# Nanobody mutants against an NlpC/P60 family protein

The target was an NlpC/P60 family protein from Paraburkholderia sp. BL18I3N2.

Target sequence: MIDRTRDAKDYGQSLMSAGFYEVNSAYLTKGDVVVIHPIANHPAGHMAMFDGQIWVSDFKQYHGFYPNQEYRTVQPPYKIYRHN

Starting nanobody (numbered sequentially along the chain): DVQLVESGGGLVQPGGSLRLSCAASGRTVSDYAMGWFRQAPGKEREFVVAINSLGLITDAVSLEGRFTISRDNAKNTVYLQINSLRPEDTAVYYCASTLRPGPYEIYGTSDAAYWGQGTLVTVSS

Predicted structure:
């Protein structure tokens, strides 16, 4: 089943409804969630969680929250969310 | 070519503060992830703190926020502010940079391609 009704780009409102807030600090905390705008080849966008050491989505992201080189080149806008 | 030169190390009392500098040449510090590591006698080099091209900061949780990274893009220099110094902070401190420009993040030594010579910080009791 494809979760086409819950694109990563739209998850920010769901996160805030669940008690997350948008982070304005440069520092990361375990449990932080990044929501990344779509790019041409990835129209749903991307989402990952900081586990305290690295960003994790459906795979471990050893090079930061942009999940691959295409994202690192384009550098679409992003927001980070945190729940206390 | 790429060169990273640390300075500002020295002898300090416990509870004191130091600011280390890393002057870079051969690349623009704001385009790369830049980081600080340290190596105490008899120990492996360990990650302290880093800043990337997006301004995002990753730090080693065990250091309790006593280590602050900043950069001055006009001077092409990265700083490490060390506060509330303890004897266990005695180490050679190294500046490091990723191989490629872009929004990479530094989490450990495997993420660094270029290193400075190091500057010694000694905290005497």
């Amino acid at each position: 089943m494809i979760d086409r009704t819950r694109d990563a780009k739209d998850y920010g409102q769901s996160l805030m409804s669940a008690g997350f807030y948008e982070v304005n600090s440069a520092y990361l905390t375990k449990g932080d969630v990044v929501v990344i705008h779509p790019i041409a080849n990835h129209p749903a966008g991307h989402m990952a969680m900081f586990d305290g050491q690295i960003w994790v989505s459906d795979f471990k992201q050893y090079h930061g929250f942009y999940p691959n080189q295409e994202y690192r080149t384009v550098q679409p806008p992003y927001k980070i969310y945190r729940h206390n | 070519d790429v060169q990273l030169v640390e300075s500002g190390g020295g002898l300090v009392q416990p509870g004191g503060s130091l600011r280390l500098s890393c002057a870079a040449s051969g690349r623009t510090v704001s385009d790369y992830a830049m980081g600080w590591f340290r190596q105490a006698p008899g120990k492996e080099r360990e990650f302290v703190v880093a800043i990337n091209s997006l301004g995002l900061i990753t730090d080693a949780v065990s250091l309790e926020g006593r280590f602050t990274i900043s950069r001055d893009n006009a001077k092409n220099t990265v700083y490490l502010q060390i506060n509330s110094l303890r004897p266990e902070d005695t180490a050679v401190y190294y500046c490091a940079s990723t191989l490629r420009p872009g929004p990479y993040e530094i989490y450990g030594t495997s993420d660094a391609a270029y290193w400075g010579q190091g500057t010694l910080v000694t905290v005497s009791s």

Nothing was measured: all structures and effects on binding are computed predictions.

## 1. G55A

G55A ranked far worse than the starting design, which remained the incumbent. Binder Gly55, in CDR2, had only grazed target Ala26, and the mutant could not be placed reliably. The loop may need a backbone conformation that only glycine adopts easily.

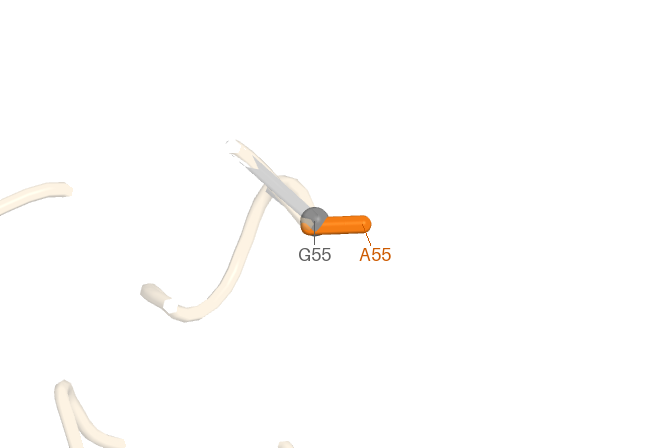
G55A on the earlier pose, with the old side chain gray, the new one orange and no target residue (blue in other close-ups) near enough to draw. Each close-up shows one of several predicted models, with close polar atoms joined by dashes; only those that persist from model to model count as bonds in the text.

## 2. I57W

I57W was predicted to be beneficial and became the incumbent. Like isoleucine, the CDR2 tryptophan lay against target Ala26 and Tyr27, and its backbone hydrogen bonding extended from Ala26 to Leu28. Binder Leu56 gained contact with target Ala26, Tyr78 and Ile80, perhaps outweighing the hydrogen bonds that binder Glu105 lost to target Trp55 and the Phe65 backbone.

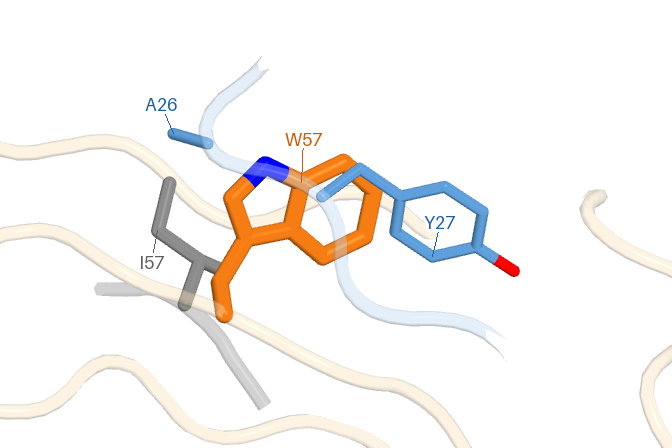
I57W beside target Ala26 and Tyr27.

## 3. L54F/Y107G

The predicted effect of L54F/Y107G was strongly negative. In the incumbent, CDR2 Leu54 rested on target Phe65 and Tyr78, and CDR3 Tyr107 on target Gln53 and Ile54. No dependable binding mode emerged, and the effects of enlarging one side chain and removing the other could not be separated.

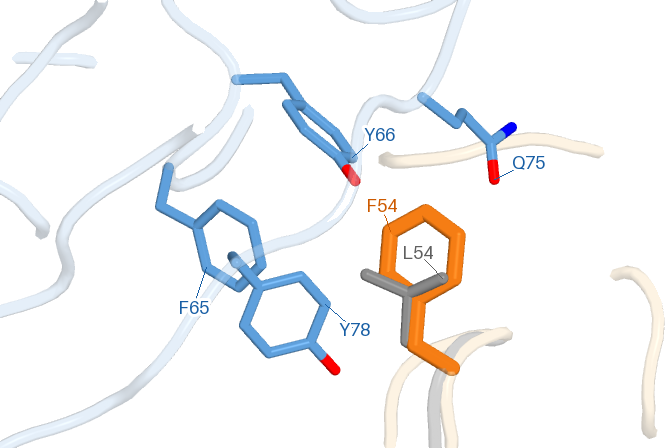
L54F on the earlier pose, with target Phe65, Tyr66, Gln75 and Tyr78.

## 4. L54A

L54A ranked worse than the incumbent. The binder's alanine lost target Phe65 and scarcely reached Tyr78, suggesting that a methyl group was too short to cover these aromatic rings.

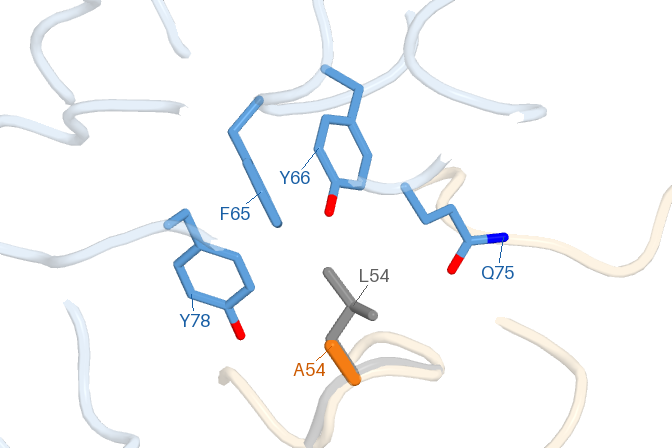
L54A with target Phe65, Tyr66, Gln75 and Tyr78.

## 5. P103L

P103L was predicted to destabilize the complex severely. CDR3 Pro103 had nestled against target Tyr66, Arg72 and Gln75, whereas the mutant's placement was uncertain. Proline's compact ring may both fit this site and hold the loop in shape.

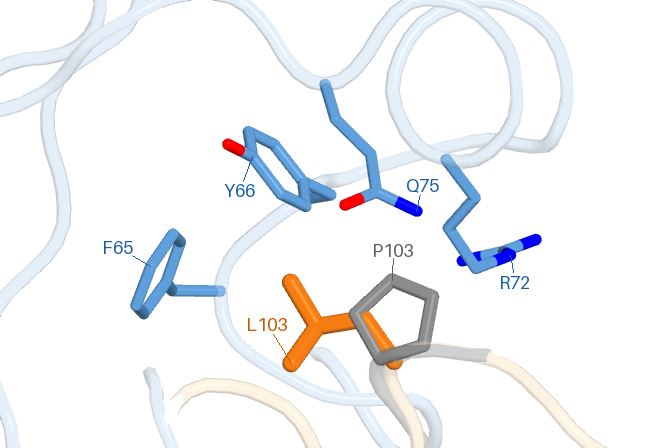
P103L on the earlier pose, with target Phe65, Tyr66, Arg72 and Gln75.

## 6. W57Y

W57Y was predicted to be highly deleterious. The binder's tyrosine kept tryptophan's contacts with target Ala26, Tyr27 and Leu28, although neighboring Thr58 lost its hydrogen bond to the target Leu28 backbone. So small a change did not readily explain the size of the drop.

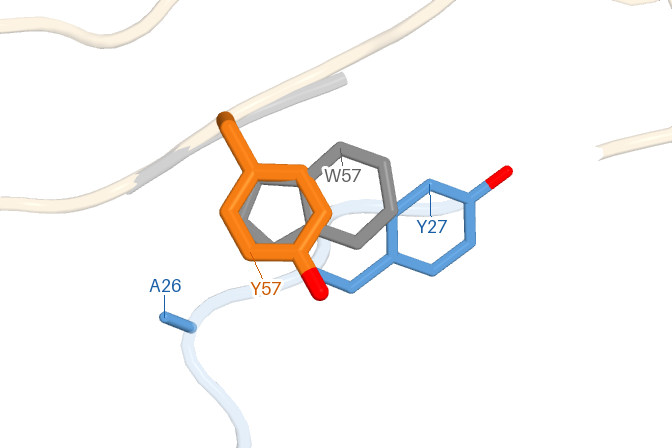
W57Y beside target Ala26 and Tyr27.

## 7. T58K

T58K ranked better and was carried forward. The CDR2 lysine still touched target Phe50 but gave up threonine's hydrogen bond to the Leu28 backbone. Meanwhile, binder Tyr107 gained hydrogen bonds to the backbone of target Trp55 and Gln61. No salt bridge appeared, so the benefit may have been indirect.

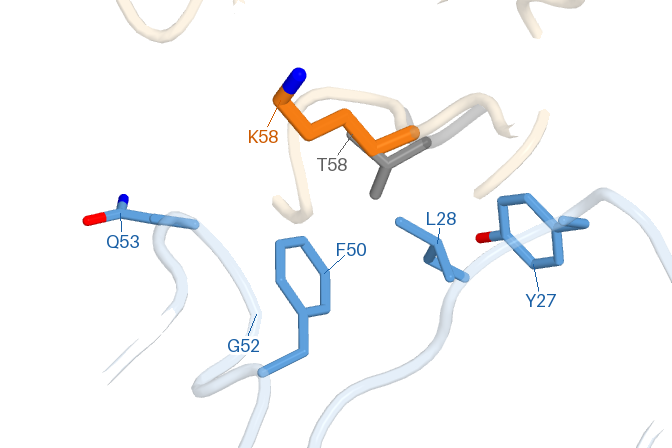
T58K among target Tyr27, Leu28, Phe50, Gly52 and Gln53.

## 8. L54N/Y107K

L54N/Y107K was predicted to be very harmful, and no trustworthy complex was obtained. The swaps removed binder Leu54 from target Phe65 and Tyr78, and binder Tyr107 from target Gln53, Ile54 and Tyr62. Tyr107 had also hydrogen-bonded to the target backbone at Trp55, Gln61 and Gly64, which a flexible lysine might struggle to do. Either swap could have been responsible.

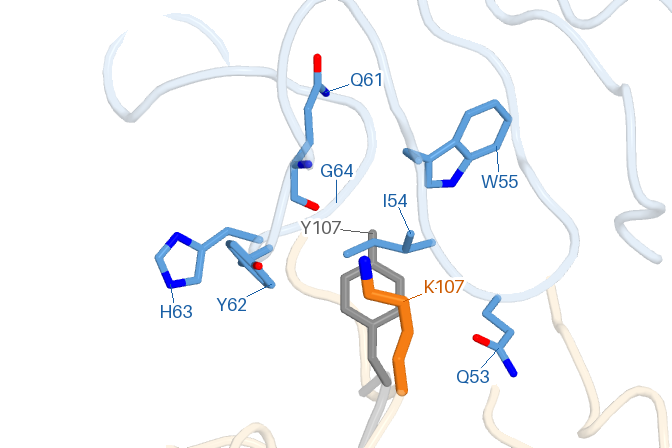
Y107K on the earlier pose, with target Gln53, Ile54, Trp55 and Gln61 to Gly64.

## 9. D111L

D111L ranked far below the incumbent and could not be positioned with confidence. CDR3 Asp111 had merely brushed target Tyr62, so its contacts did not explain the result. The carboxylate may have supported the loop or favored an exposed position.

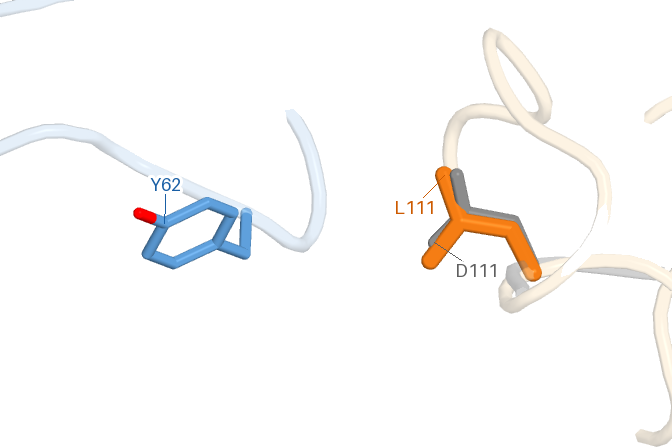
D111L on the earlier pose, near target Tyr62.

## 10. L56M

For L56M, the predicted effect was strongly negative, with no reliable binding mode. CDR2 Leu56 had occupied a hydrophobic patch of target Ala26, Leu28, Phe65, Tyr78 and Ile80. Methionine is also nonpolar but is longer and unbranched, so shape probably mattered here.

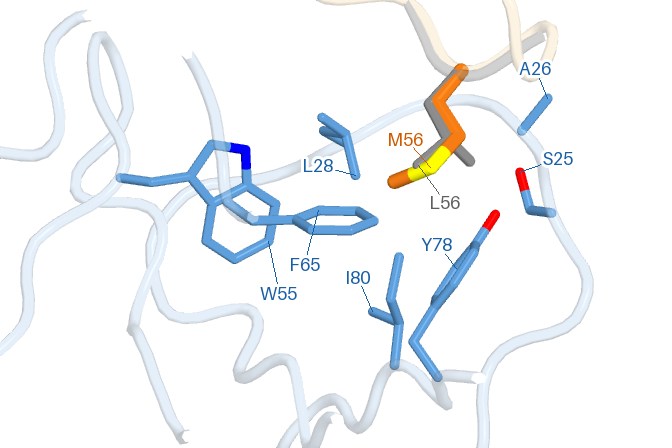
L56M on the earlier pose, with target Ala26, Leu28, Phe65, Tyr78 and Ile80 among its neighbors.

## 11. P103T/Y107F

P103T/Y107F was predicted to destabilize the complex greatly. Binder Thr103 kept target Tyr66 but lost Arg72 and Gln75. Binder Phe107, lacking the hydroxyl, kept target Gln53 and Ile54 but lost Tyr62 and the hydrogen bonds to the backbone. The nanobody shifted, and its Leu56, Tyr104 and Glu105 lost contact with target Tyr78, Arg72 and Gly64, respectively. Neither swap was tested alone.

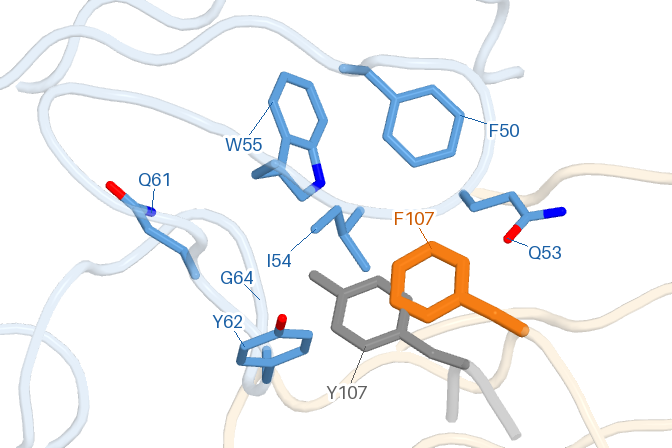
Y107F with nearby target residues, including Gln53, Ile54, Trp55, Gln61, Tyr62 and Gly64.

## 12. W57I

The reversion W57I ranked far worse. Isoleucine retained the backbone pairing with target Ala26 and Leu28, and binder Lys58 gained contact with target Gln53. However, binder Leu56 lost target Ala26, and binder Asp59 lost both its packing and its hydrogen bond with target Tyr27. Tryptophan may have helped to seat its neighbors.

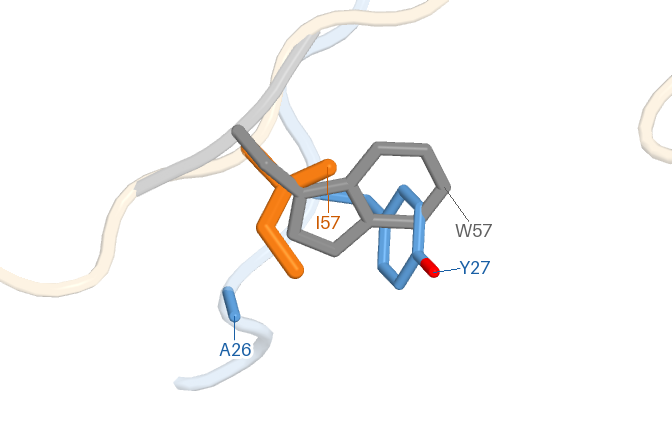
W57I beside target Ala26 and Tyr27.

## 13. W57F

W57F was predicted to be strongly deleterious. The binder's phenylalanine kept the same partners, and the only loss was the hydrogen bond from binder Tyr107 to the target Trp55 backbone. The contacts explained little, but with tyrosine also ranking poorly, the larger indole seemed to matter more than aromaticity alone.

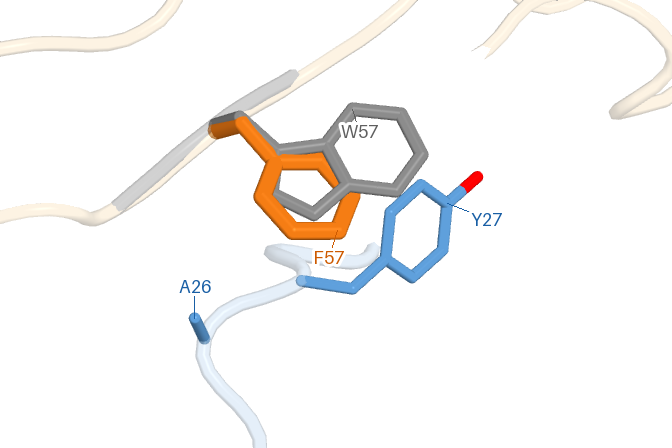
W57F beside target Ala26 and Tyr27.

## 14. L56G/Y104F

L56G/Y104F ranked far worse, and its position on the target was unresolved. Glycine removed the binder side chain from the hydrophobic patch around target Leu28 and Phe65. CDR3 Tyr104 had lain against target His63 and Arg72 and hydrogen-bonded to Gln69, presumably through the hydroxyl that phenylalanine lacks. Both losses could have contributed.

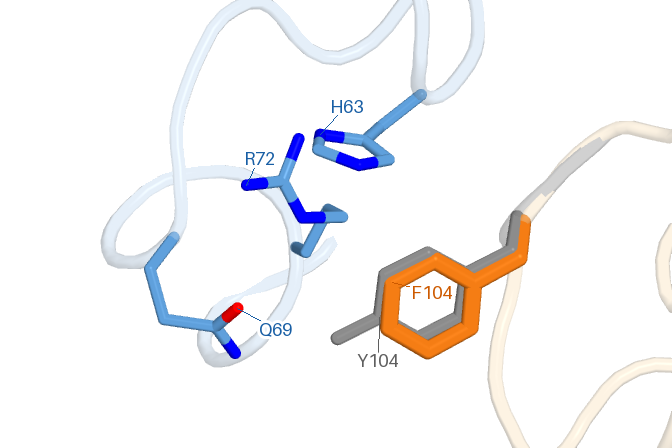
Y104F on the earlier pose, with target His63, Gln69 and Arg72.

## 15. L54H/D59H

L54H/D59H was predicted to stabilize the complex and became the incumbent. Binder His54 kept target Phe65 and Tyr78, added Tyr66 and hydrogen-bonded to Gln75 and Tyr78, as suits a polar ring in an aromatic site with polar edges. In the same CDR2 loop, His59 preserved aspartate's packing and hydrogen bond with target Tyr27. Framework Val61 reached target Gly52, while binder Tyr107 lost its bond to the target Trp55 backbone. His54 made more new contacts, but neither swap was isolated.

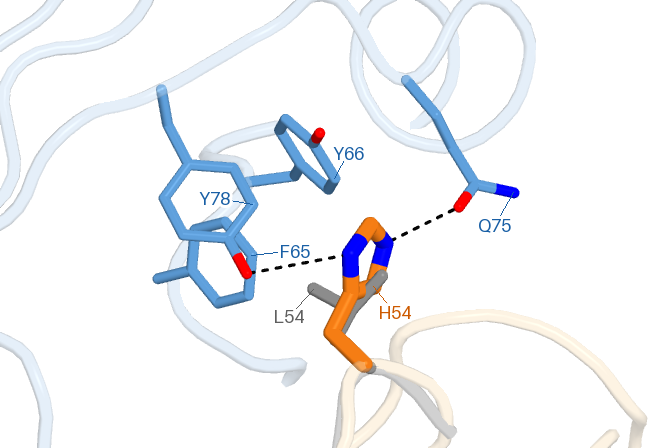
L54H with target Phe65, Tyr66, Gln75 and Tyr78.

## 16. E105Q

E105Q was predicted to be very harmful and gave no credible arrangement of the complex. CDR3 Glu105 had contacted only target Gly64, which did not account for the outcome. Because glutamine is similar in size, the negative charge may have mattered.

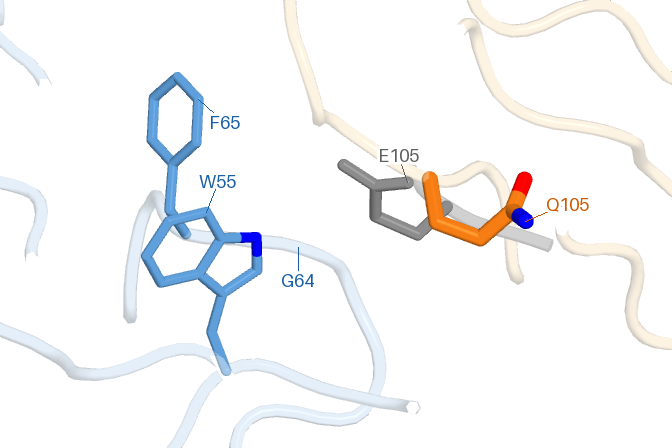
E105Q on the earlier pose, with target Trp55, Gly64 and Phe65.

## 17. H54L/W57I

The double reversion H54L/W57I ranked far below the incumbent. Binder Leu54 lost target Tyr66 and the hydrogen bonds to Gln75 and Tyr78, while binder Ile57 kept tryptophan's partners. Binder Leu56 lost target Ala26 and Tyr78, and binder His59 its hydrogen bond to target Tyr27. New contacts from binder Lys58 to target Gln53 and binder Glu105 to target Trp55 evidently did not compensate. Since W57I alone had been costly, the contribution of His54 remained uncertain.

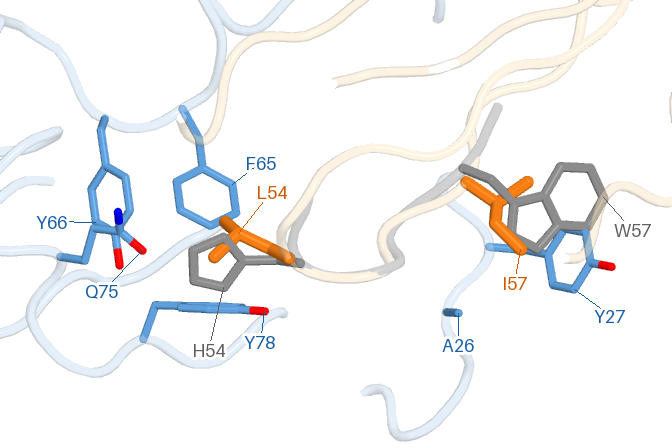
H54L/W57I with target Ala26, Tyr27, Phe65, Tyr66, Gln75 and Tyr78.

## Final design and target preferences

The best design was mutant 15, carrying L54H/I57W/T58K/D59H. It ranked far better than the start, and its interface was predicted with confidence.

Final sequence: DVQLVESGGGLVQPGGSLRLSCAASGRTVSDYAMGWFRQAPGKEREFVVAINSHGLWKHAVSLEGRFTISRDNAKNTVYLQINSLRPEDTAVYYCASTLRPGPYEIYGTSDAAYWGQGTLVTVSS

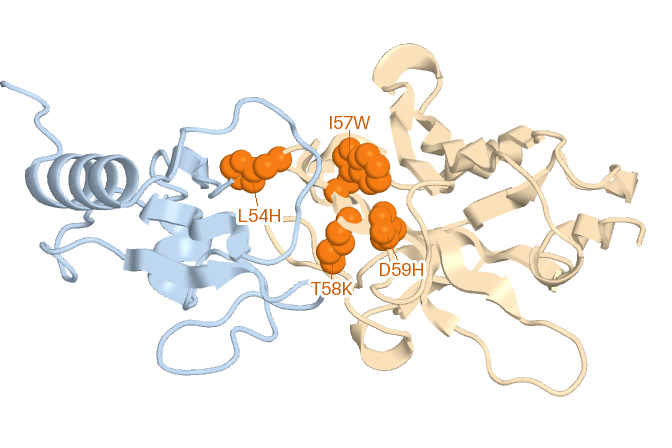
The final complex, with the target pale blue, the binder pale orange and side chains that differ from the start as orange spheres.

In CDR2, the predictions favored Leu56 in the hydrophobic patch around target Leu28 and Phe65, preceded by Gly55 and followed by Trp57, whose backbone paired with target Ala26 and Leu28. They also favored binder Lys58 by target Phe50 and, as a pair, binder His54 hydrogen-bonding to target Gln75 and Tyr78 with binder His59 against target Tyr27.

In CDR3, they favored the compact Pro103 against target Tyr66, Arg72 and Gln75, and acidic side chains at binder positions 105 and 111. Binder Tyr104 and Tyr107 combined ring packing with hydrogen bonds to target Gln69 and the Gln61 backbone, respectively, although both were changed only in double mutants.

The predictions argued against trimming binder position 54 to alanine, shrinking Trp57, or assuming that conservative swaps such as L56M and E105Q, or swaps at lightly contacting positions such as 55 and 111, would be harmless.